# Designing a nanobody against a Fibrobacter DUF3791 protein

A helical tyrosine, flanked by a proline-containing loop and a helix rich in acidic side chains, marks this site on a DUF3791 domain-containing protein from an unclassified Fibrobacter. The binder is a nanobody. All structures and binding outcomes here are computed by a predictive model, and none is measured.

Target sequence: MCTAKELEFSVFVIHKLASAWGKTPAEVYAVLNDTKILDDYLIPCYDTLHTMGSEAVTAELTDFARERGVAV

Starting nanobody: QVQLQESGGGLVQAGGSLRLSCAKSGRDIIIRTMGWFRQAPGKEREFVAAISGSEGRTNYADSVKGRFTILRDKGMNTAYLQMNSLEPEDTAVYYCAAAPVRTRDESLYKFWGQGTQVTVSS

Co-folded model of the target and the binder:
Amino acid sequence: MCTAKELEFSVFVIHKLASAWGKTPAEVYAVLNDTKILDDYLIPCYDTLHTMGSEAVTAELTDFARERGVAV
Amino acid sequence: QVQLQESGGGLVQAGGSLRLSCAKSGRDIIIRTMGWFRQAPGKEREFVAAISGSEGRTNYADSVKGRFTILRDKGMNTAYLQMNSLEPEDTAVYYCAAAPVRTRDESLYKFWGQGTQVTVSS
């Protein structure tokens, strides 16, 4: 159950990560979906994550992806 | 939602040790950080320690560094605060808290326990 604000934020973050990781937005989505970071972290923690600067969010998500085995 | 319950508080003499526990239950949202805050009478609540991520990265307030150790079990459902060399100024209500990111910033901790009293007598 994803709100419009959660969806908009997720799309924003996906594009920021695409730039940071040198990947397409579709490739980033696949990573976040396959690792469950999208469903179990990004969406449920919207209230906290959206208050952070985009650079801080990007760094946190990159760290998390690496912890889950992603080469980024 | 996520629920946190502290235990292990009590009365201890200066120079003594105490271990606090914080059990996480409820909704299975990923919480990357568990931490401890404390509030002494007449003072603002202050950060004590946090443990973050799968690697267990730790962060400590300067006033407790070298005396307190934060630990977490492998299930990531329980955090501990080992407090050694306790001093009367460590007397406070200790709160367990959880945040989705590594931080000392109290405002980013979304989930809080009710607190447990630690009293250090001289």

Numbering runs sequentially along each chain, without an antibody numbering scheme. Substitutions are always in the nanobody, and each mutant is made from and compared with the template, the best design so far.

At the start, the nanobody's CDR1 loop lies across target D40, Y41, P44 and F64 and reaches E60 and E67. CDR2 meets target D63, while CDR3 touches Y41, C45, T48, M52 and E60.

Mutant 1. R32Q/R57L underperforms in silico. In the template, R32 of CDR1 rests against target Y41 and F64 and forms salt bridges with E60 and E67, while R57 of CDR2 pairs with target D63. The mutant cannot be placed reliably on the target. Removing positive charge opposite an acidic helix is a plausible cause, but the pair does not reveal which arginine matters.

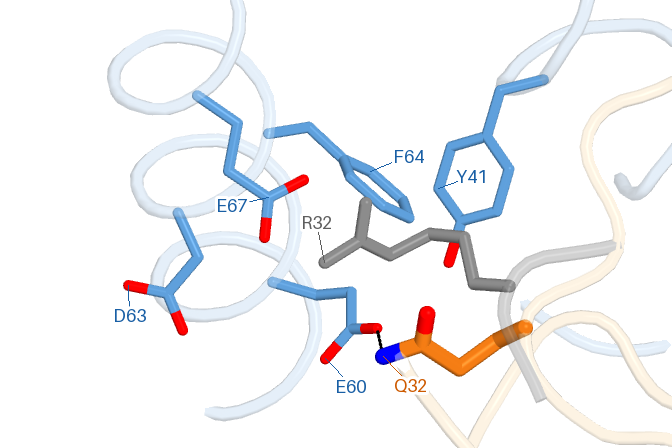
R32Q beside target Y41, E60, D63, F64 and E67, with the old side chain in gray, the new one in orange and target residues in blue. Each close-up shows one of several predicted models, with close polar atoms joined by dashes; some don't hold up in repeat predictions, and the text doesn't count them.

Mutant 2. R57D/L108H performs about as well as the template, which is kept. D57 gives up the salt bridge to target D63 and finds no lasting partner, while H108 in CDR3 touches target T48 much as leucine does. Unless the two effects cancel, that salt bridge seems dispensable.

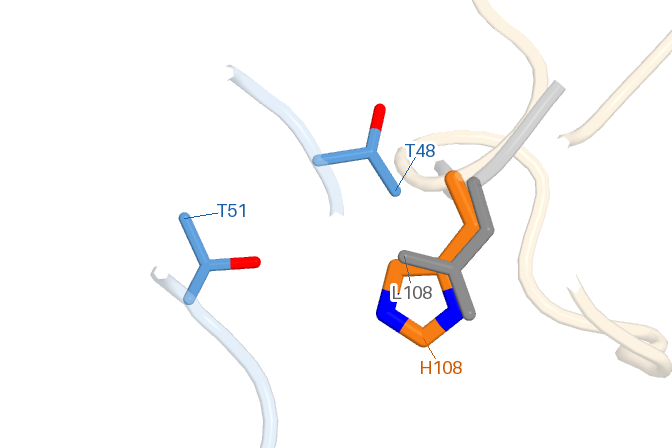
L108H with target T48 and T51.

Mutant 3. I30T brings a predicted gain and becomes the template. In CDR1, I30 lies against target D40, Y41 and F64, its backbone hydrogen-bonded to that of D40; T30 instead touches C45. Binder I29 shifts from target P44 to D40, V101 picks up T48, and P100 leaves C45. Threonine is smaller and more polar but still branched, and may let the loop settle differently.

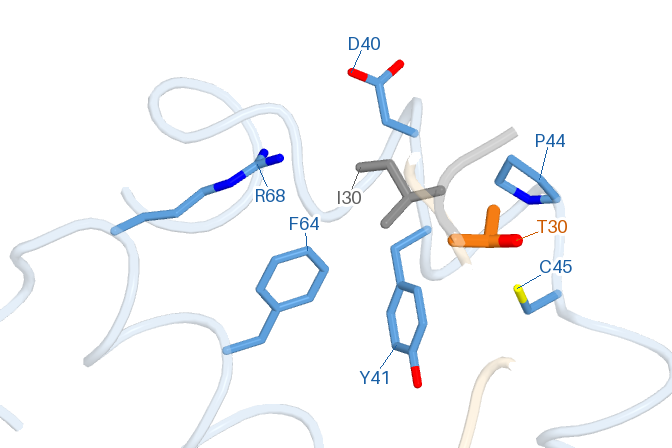
I30T among target D40, Y41, P44, C45, F64 and R68.

Mutant 4. V101F underperforms by a wide margin in silico. The CDR3 valine nestles against target T48, M52 and E60, whereas the phenylalanine version has no dependable binding pose. An aromatic ring probably needs more room than this spot offers.

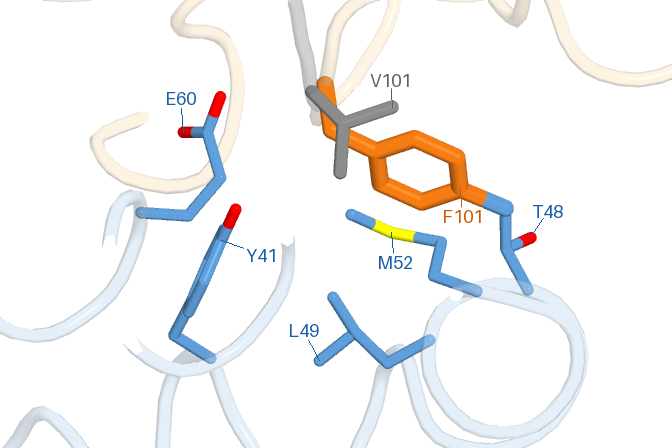
V101F with target Y41, T48, L49, M52 and E60.

Mutant 5. For I29R/T30S, the result is a predicted loss. In CDR1, R29 keeps isoleucine's contact with target D40 and adds a salt bridge, but also approaches the positively charged target R68. S30, lacking threonine's methyl group, only grazes target D40, Y41 and C45, although binder P100 regains C45. Repulsion, looser packing or both may outweigh the new ion pair.

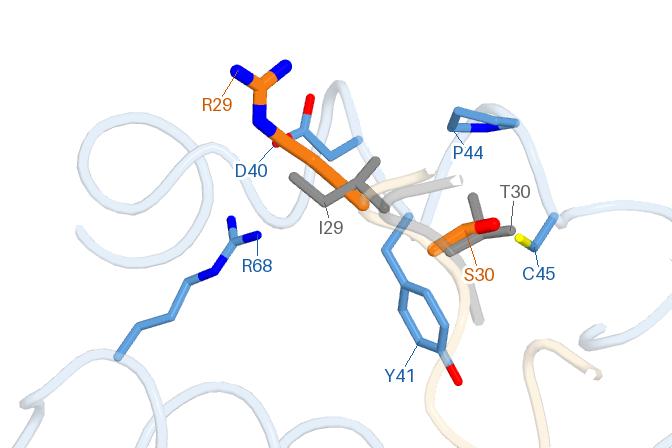
I29R/T30S near target D40, Y41, P44, C45 and R68.

Mutant 6. V101Y produces a large predicted loss. As with phenylalanine, valine's fit against target T48, M52 and E60 gives way to an uncertain pose. Adding a hydroxyl does not rescue the ring, which points to bulk as the shared problem.

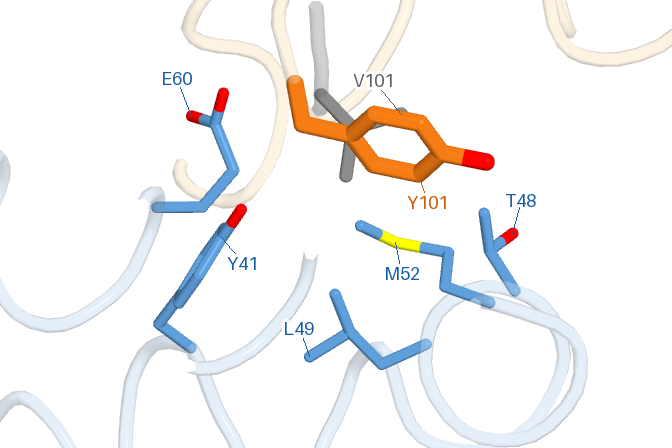
V101Y with target Y41, T48, L49, M52 and E60.

Mutant 7. S54L/R102K outperforms the template in silico, and both substitutions carry forward. In CDR2, L54 preserves serine's contact and backbone hydrogen bond with target E67. In CDR3, R102 only brushes target E60, whereas K102 makes a backbone hydrogen bond to it. Lysine may seat the loop better while retaining positive charge, though leucine could equally contribute.

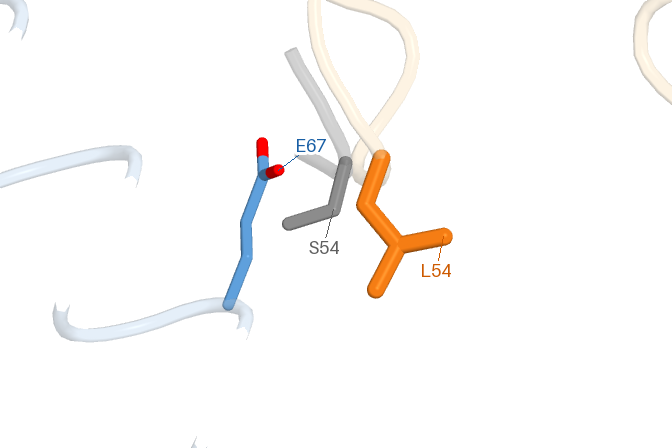
S54L next to target E67.

Mutant 8. R32E underperforms severely in silico. Glutamate puts a negative charge where arginine pairs with target E60 and E67 and leans on Y41 and F64, and no trustworthy pose emerges. The acidic helix likely repels it.

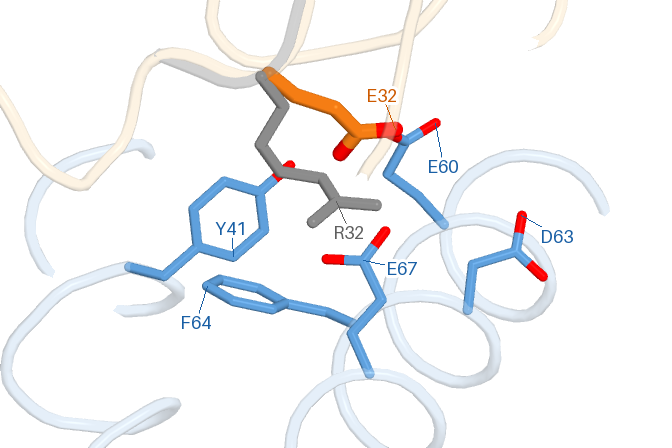
R32E laid onto the template's pose, with target Y41, E60, D63, F64 and E67.

Mutant 9. With D28R comes a predicted gain, and a new template. Neither side chain at this CDR1 position holds a steady target contact, but the neighbours rearrange. Binder I29 moves from target D40 to C45, and T30 leaves C45 to touch F64 and hydrogen-bond to the D40 backbone; V101 loses T48. The benefit may be indirect, through loop shape or a charge better suited to an acidic surface.

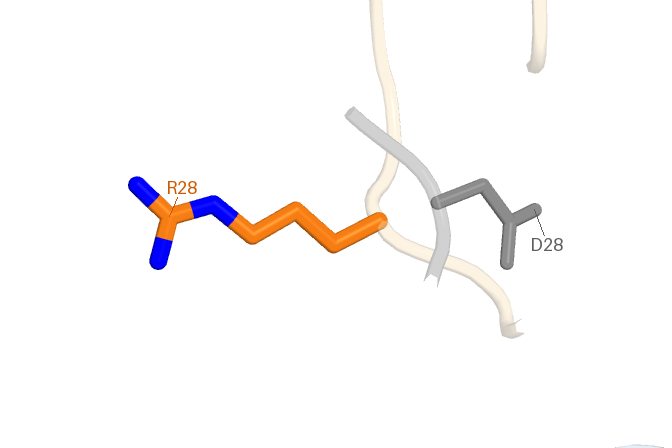
D28R, with no target residue close enough to be drawn.

Mutant 10. I31L/S52K outperforms the template in silico and replaces it. Neither binder position, 31 in CDR1 or 52 in CDR2, steadily touches the target before or after. Elsewhere, binder R27 reaches target P44 and R28 forms a salt bridge with D40. Binder T30 loses one hydrogen bond to the D40 backbone and its contact with Y41, and K110 leaves target T48. These mixed shifts do not clearly explain the gain.

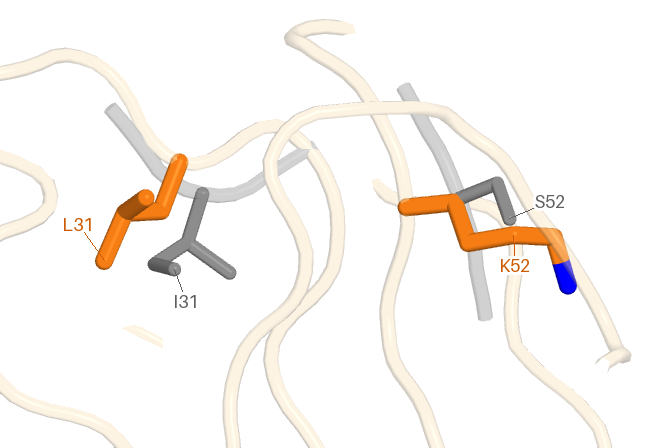
I31L/S52K, with no target residue near enough to be shown.

Mutant 11. P100Y gives a steep predicted loss. Tyrosine retains this CDR3 proline's backbone hydrogen bond to target Y41 and its contacts with C45 and T48, and only binder I29's contact with C45 disappears. The contacts hardly account for so large a drop. Proline restricts the backbone, so it may be holding CDR3 in a useful shape.

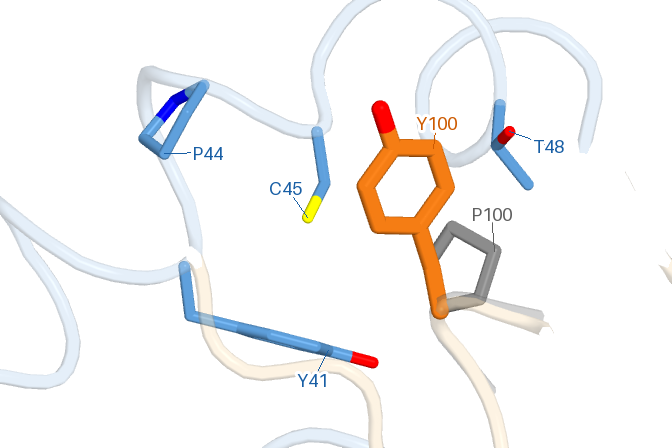
P100Y with target Y41, P44, C45 and T48.

Mutant 12. R32Q, this time alone, underperforms heavily in silico. In this template R32 lies against target Y41 and F64, hydrogen-bonds to the E60 backbone and forms salt bridges with E60, D63 and E67. Q32 keeps only the Y41 contact. A shorter, neutral amide apparently cannot replace a guanidinium group shared among several carboxylates.

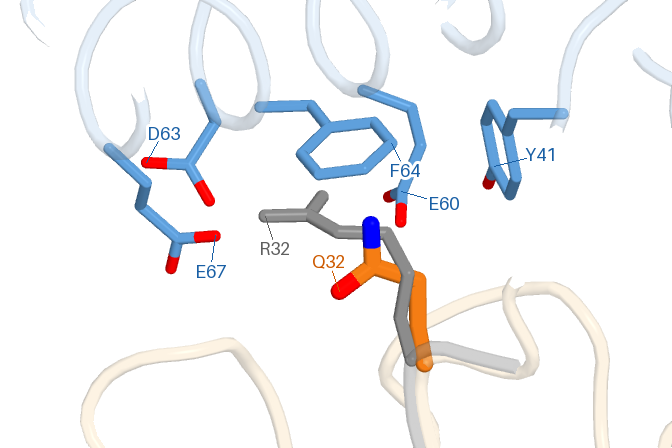
R32Q with target Y41, E60, D63, F64 and E67.

Mutant 13. A large predicted loss follows I29L/V101K. L29 touches target P44 and C45 just as isoleucine does, and binder T30 regains a hydrogen bond to the D40 backbone. K101 keeps valine's contacts with target M52 and E60 and adds T48, but makes no salt bridge. Given the earlier results at 101, a long charged chain in a tight spot is the likelier cause, though it is not isolated here.

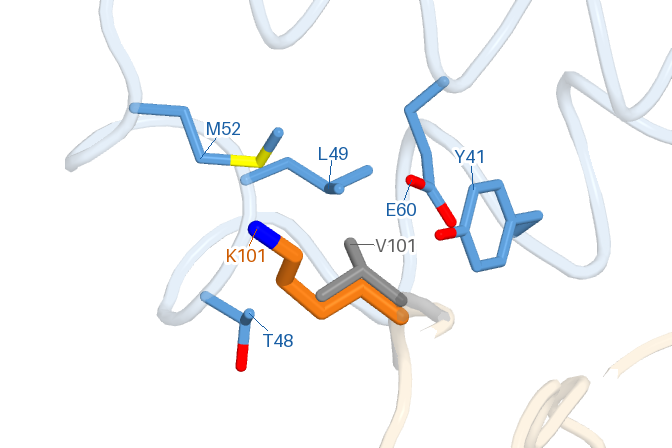
V101K with target Y41, T48, L49, M52 and E60.

Mutant 14. R28N/E55M makes little predicted difference, so the template stays. N28 trades arginine's salt bridge with target D40 for a hydrogen bond, and binder I29 loses target C45. In CDR2, M55 gives up glutamate's faint contact with target E67. A neutral polar partner may be enough for D40, or removing an acid near E67 may offset a cost.

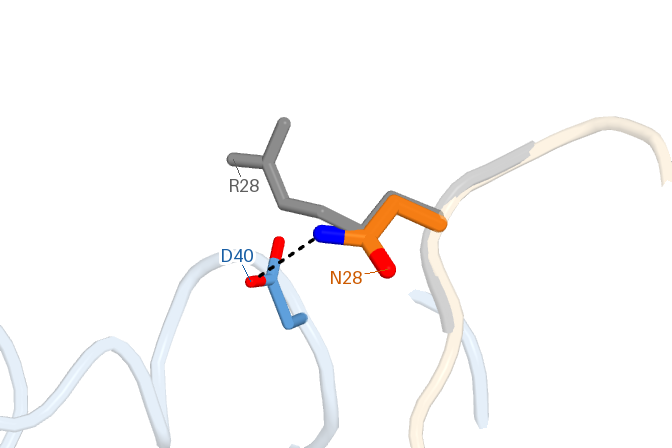
R28N beside target D40.

Mutant 15. R27K/R32H falls far below the template in silico. In CDR1, K27 only skims target P44, where arginine rests against it. H32 still touches target Y41 and F64 but lacks arginine's salt bridges and hydrogen bond, and binder K102 loses its hydrogen bond to E60. Short and usually uncharged, histidine is the natural suspect, although K27 may contribute.

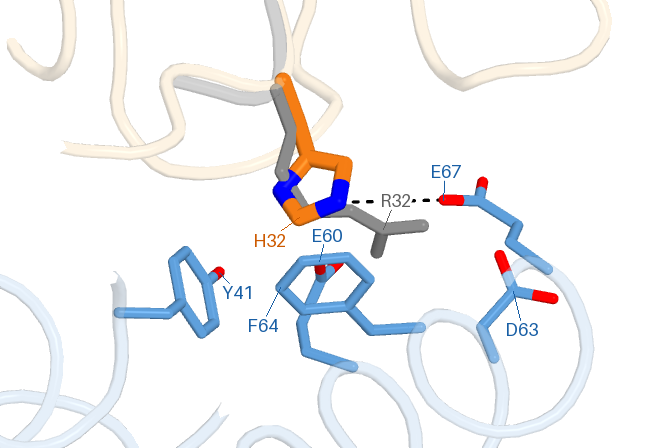
R32H with target Y41, E60, D63, F64 and E67.

Mutant 16. T30R yields a predicted loss. The template's T30 touches target F64, hydrogen-bonds to R68 and pairs backbone to backbone with D40. R30 keeps the backbone bond and spreads over D40, Y41 and F64, but replaces the bond to R68 with a close approach of like charges. Binder I29 also loses target C45. Repulsion and extra bulk probably outweigh the broader contact.

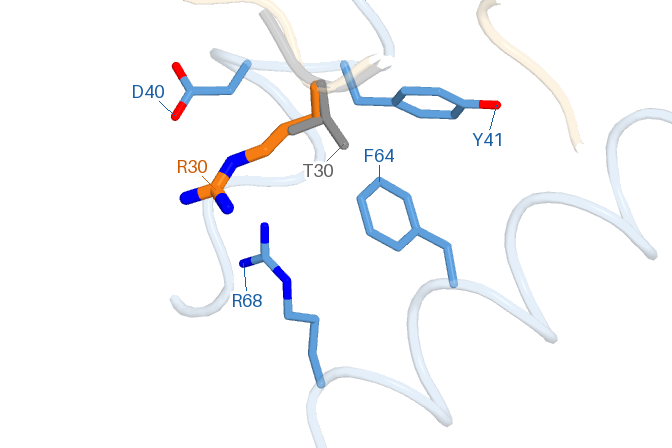
T30R with target D40, Y41, F64 and R68.

Mutant 17. R27T/L54D is roughly level with the template in silico and is not kept. T27 lets go of target P44. D54 retains leucine's contact and backbone hydrogen bond with target E67, and gains a salt bridge to R68 at the price of sitting near E67's negative charge. Attraction and repulsion may balance, and the P44 contact appears to matter little.

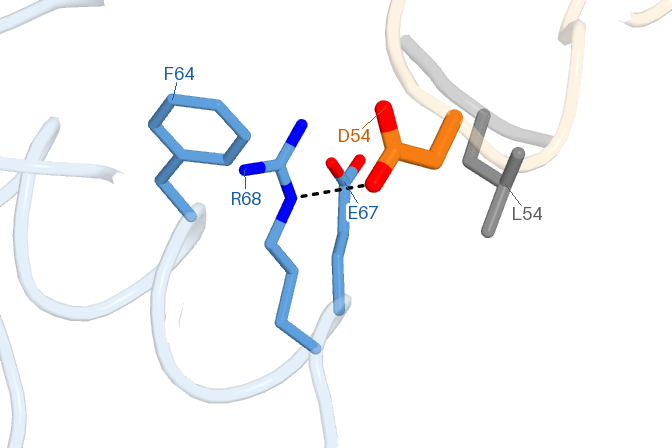
L54D near target F64, E67 and R68.

Mutant 18. I29L/T30V shows neither a clear predicted gain nor a loss, leaving the template unchanged. L29 keeps target P44 but loses C45. V30 cannot make threonine's hydrogen bond to target R68, yet retains the backbone bond to D40 and lies against D40, Y41 and F64. Valine's similar shape suggests that compact branching counts for more here than the hydroxyl. Leucine's tolerance at 29 also strengthens the case against K101 in mutant 13.

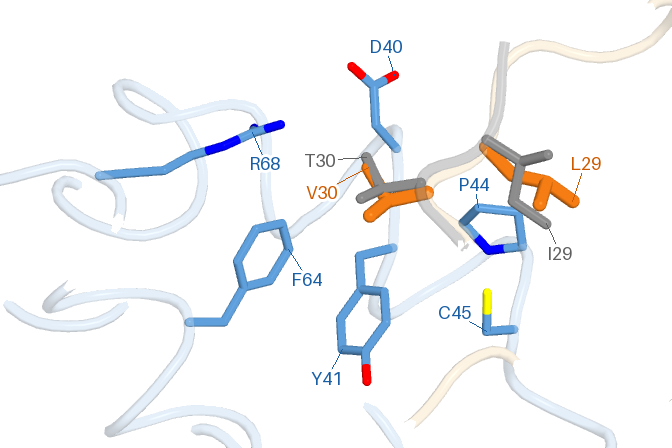
I29L/T30V among target D40, Y41, P44, C45, F64 and R68.

Mutant 19. R32I/K102E underperforms sharply in silico. I32 keeps arginine's contacts with target Y41 and F64 but none of its polar bonds. E102 loses lysine's hydrogen bond to target E60 and the salt bridges it makes in this template with D63 and E67. Binder K52 now pairs with E60, while R27 leaves target P44 and V101 leaves E60. Stripping both positive charges from the acidic helix likely explains the drop, though their shares cannot be separated.

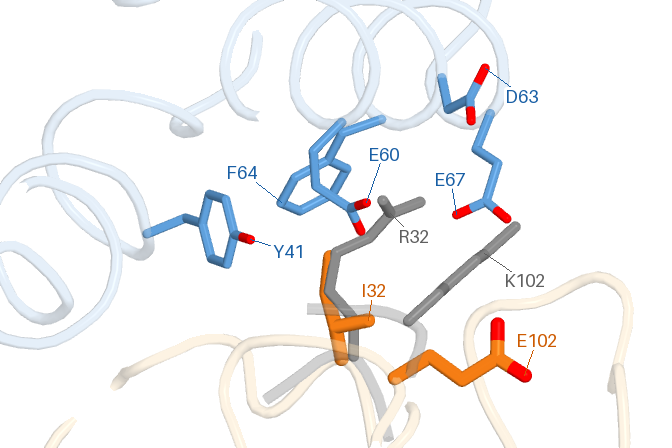
R32I/K102E with target Y41, E60, D63, F64 and E67.

The best design is mutant 10, carrying D28R/I30T/I31L/S52K/S54L/R102K. It far outperforms the starting nanobody in silico, and its interface is predicted with confidence.

Final nanobody: QVQLQESGGGLVQAGGSLRLSCAKSGRRITLRTMGWFRQAPGKEREFVAAIKGLEGRTNYADSVKGRFTILRDKGMNTAYLQMNSLEPEDTAVYYCAAAPVKTRDESLYKFWGQGTQVTVSS

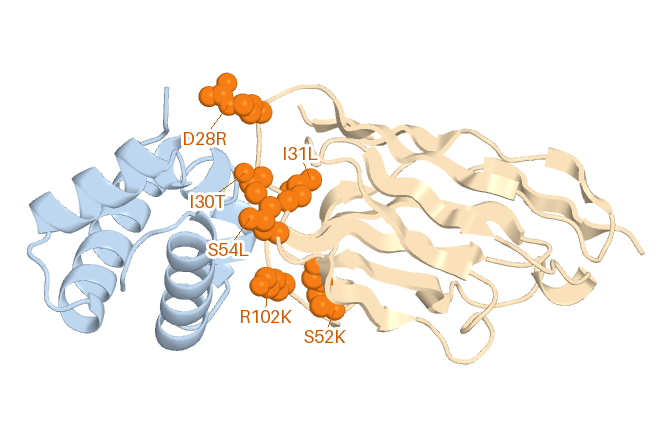
The final complex, with the target in pale blue, the nanobody in pale orange and side chains that differ from the start as orange spheres.

The predictions favor, above all, arginine at binder position 32, lying against target Y41 and F64 with its charge among E60, D63 and E67. Every mutant that replaces it underperforms. Lysine at binder 102 serves the same acidic patch, although it is never tested alone. In CDR3, the model prefers proline at 100 against target Y41, C45 and T48, and a small hydrophobic valine at 101 against M52 and E60.

In CDR1, the predictions favor a compact, branched threonine or valine at 30, with its backbone bonded to target D40, and an aliphatic residue at 29 beside P44. Arginine or asparagine at 28 can partner D40. Binder positions 27, 54, 55, 57 and 108 look more forgiving, on the evidence of paired substitutions.

The model disfavors aromatic rings at binder 100 or 101, probably lysine at 101, neutral or acidic replacements at 32, and positive charge near target R68. An added salt bridge or broader contact does not by itself bring a predicted gain.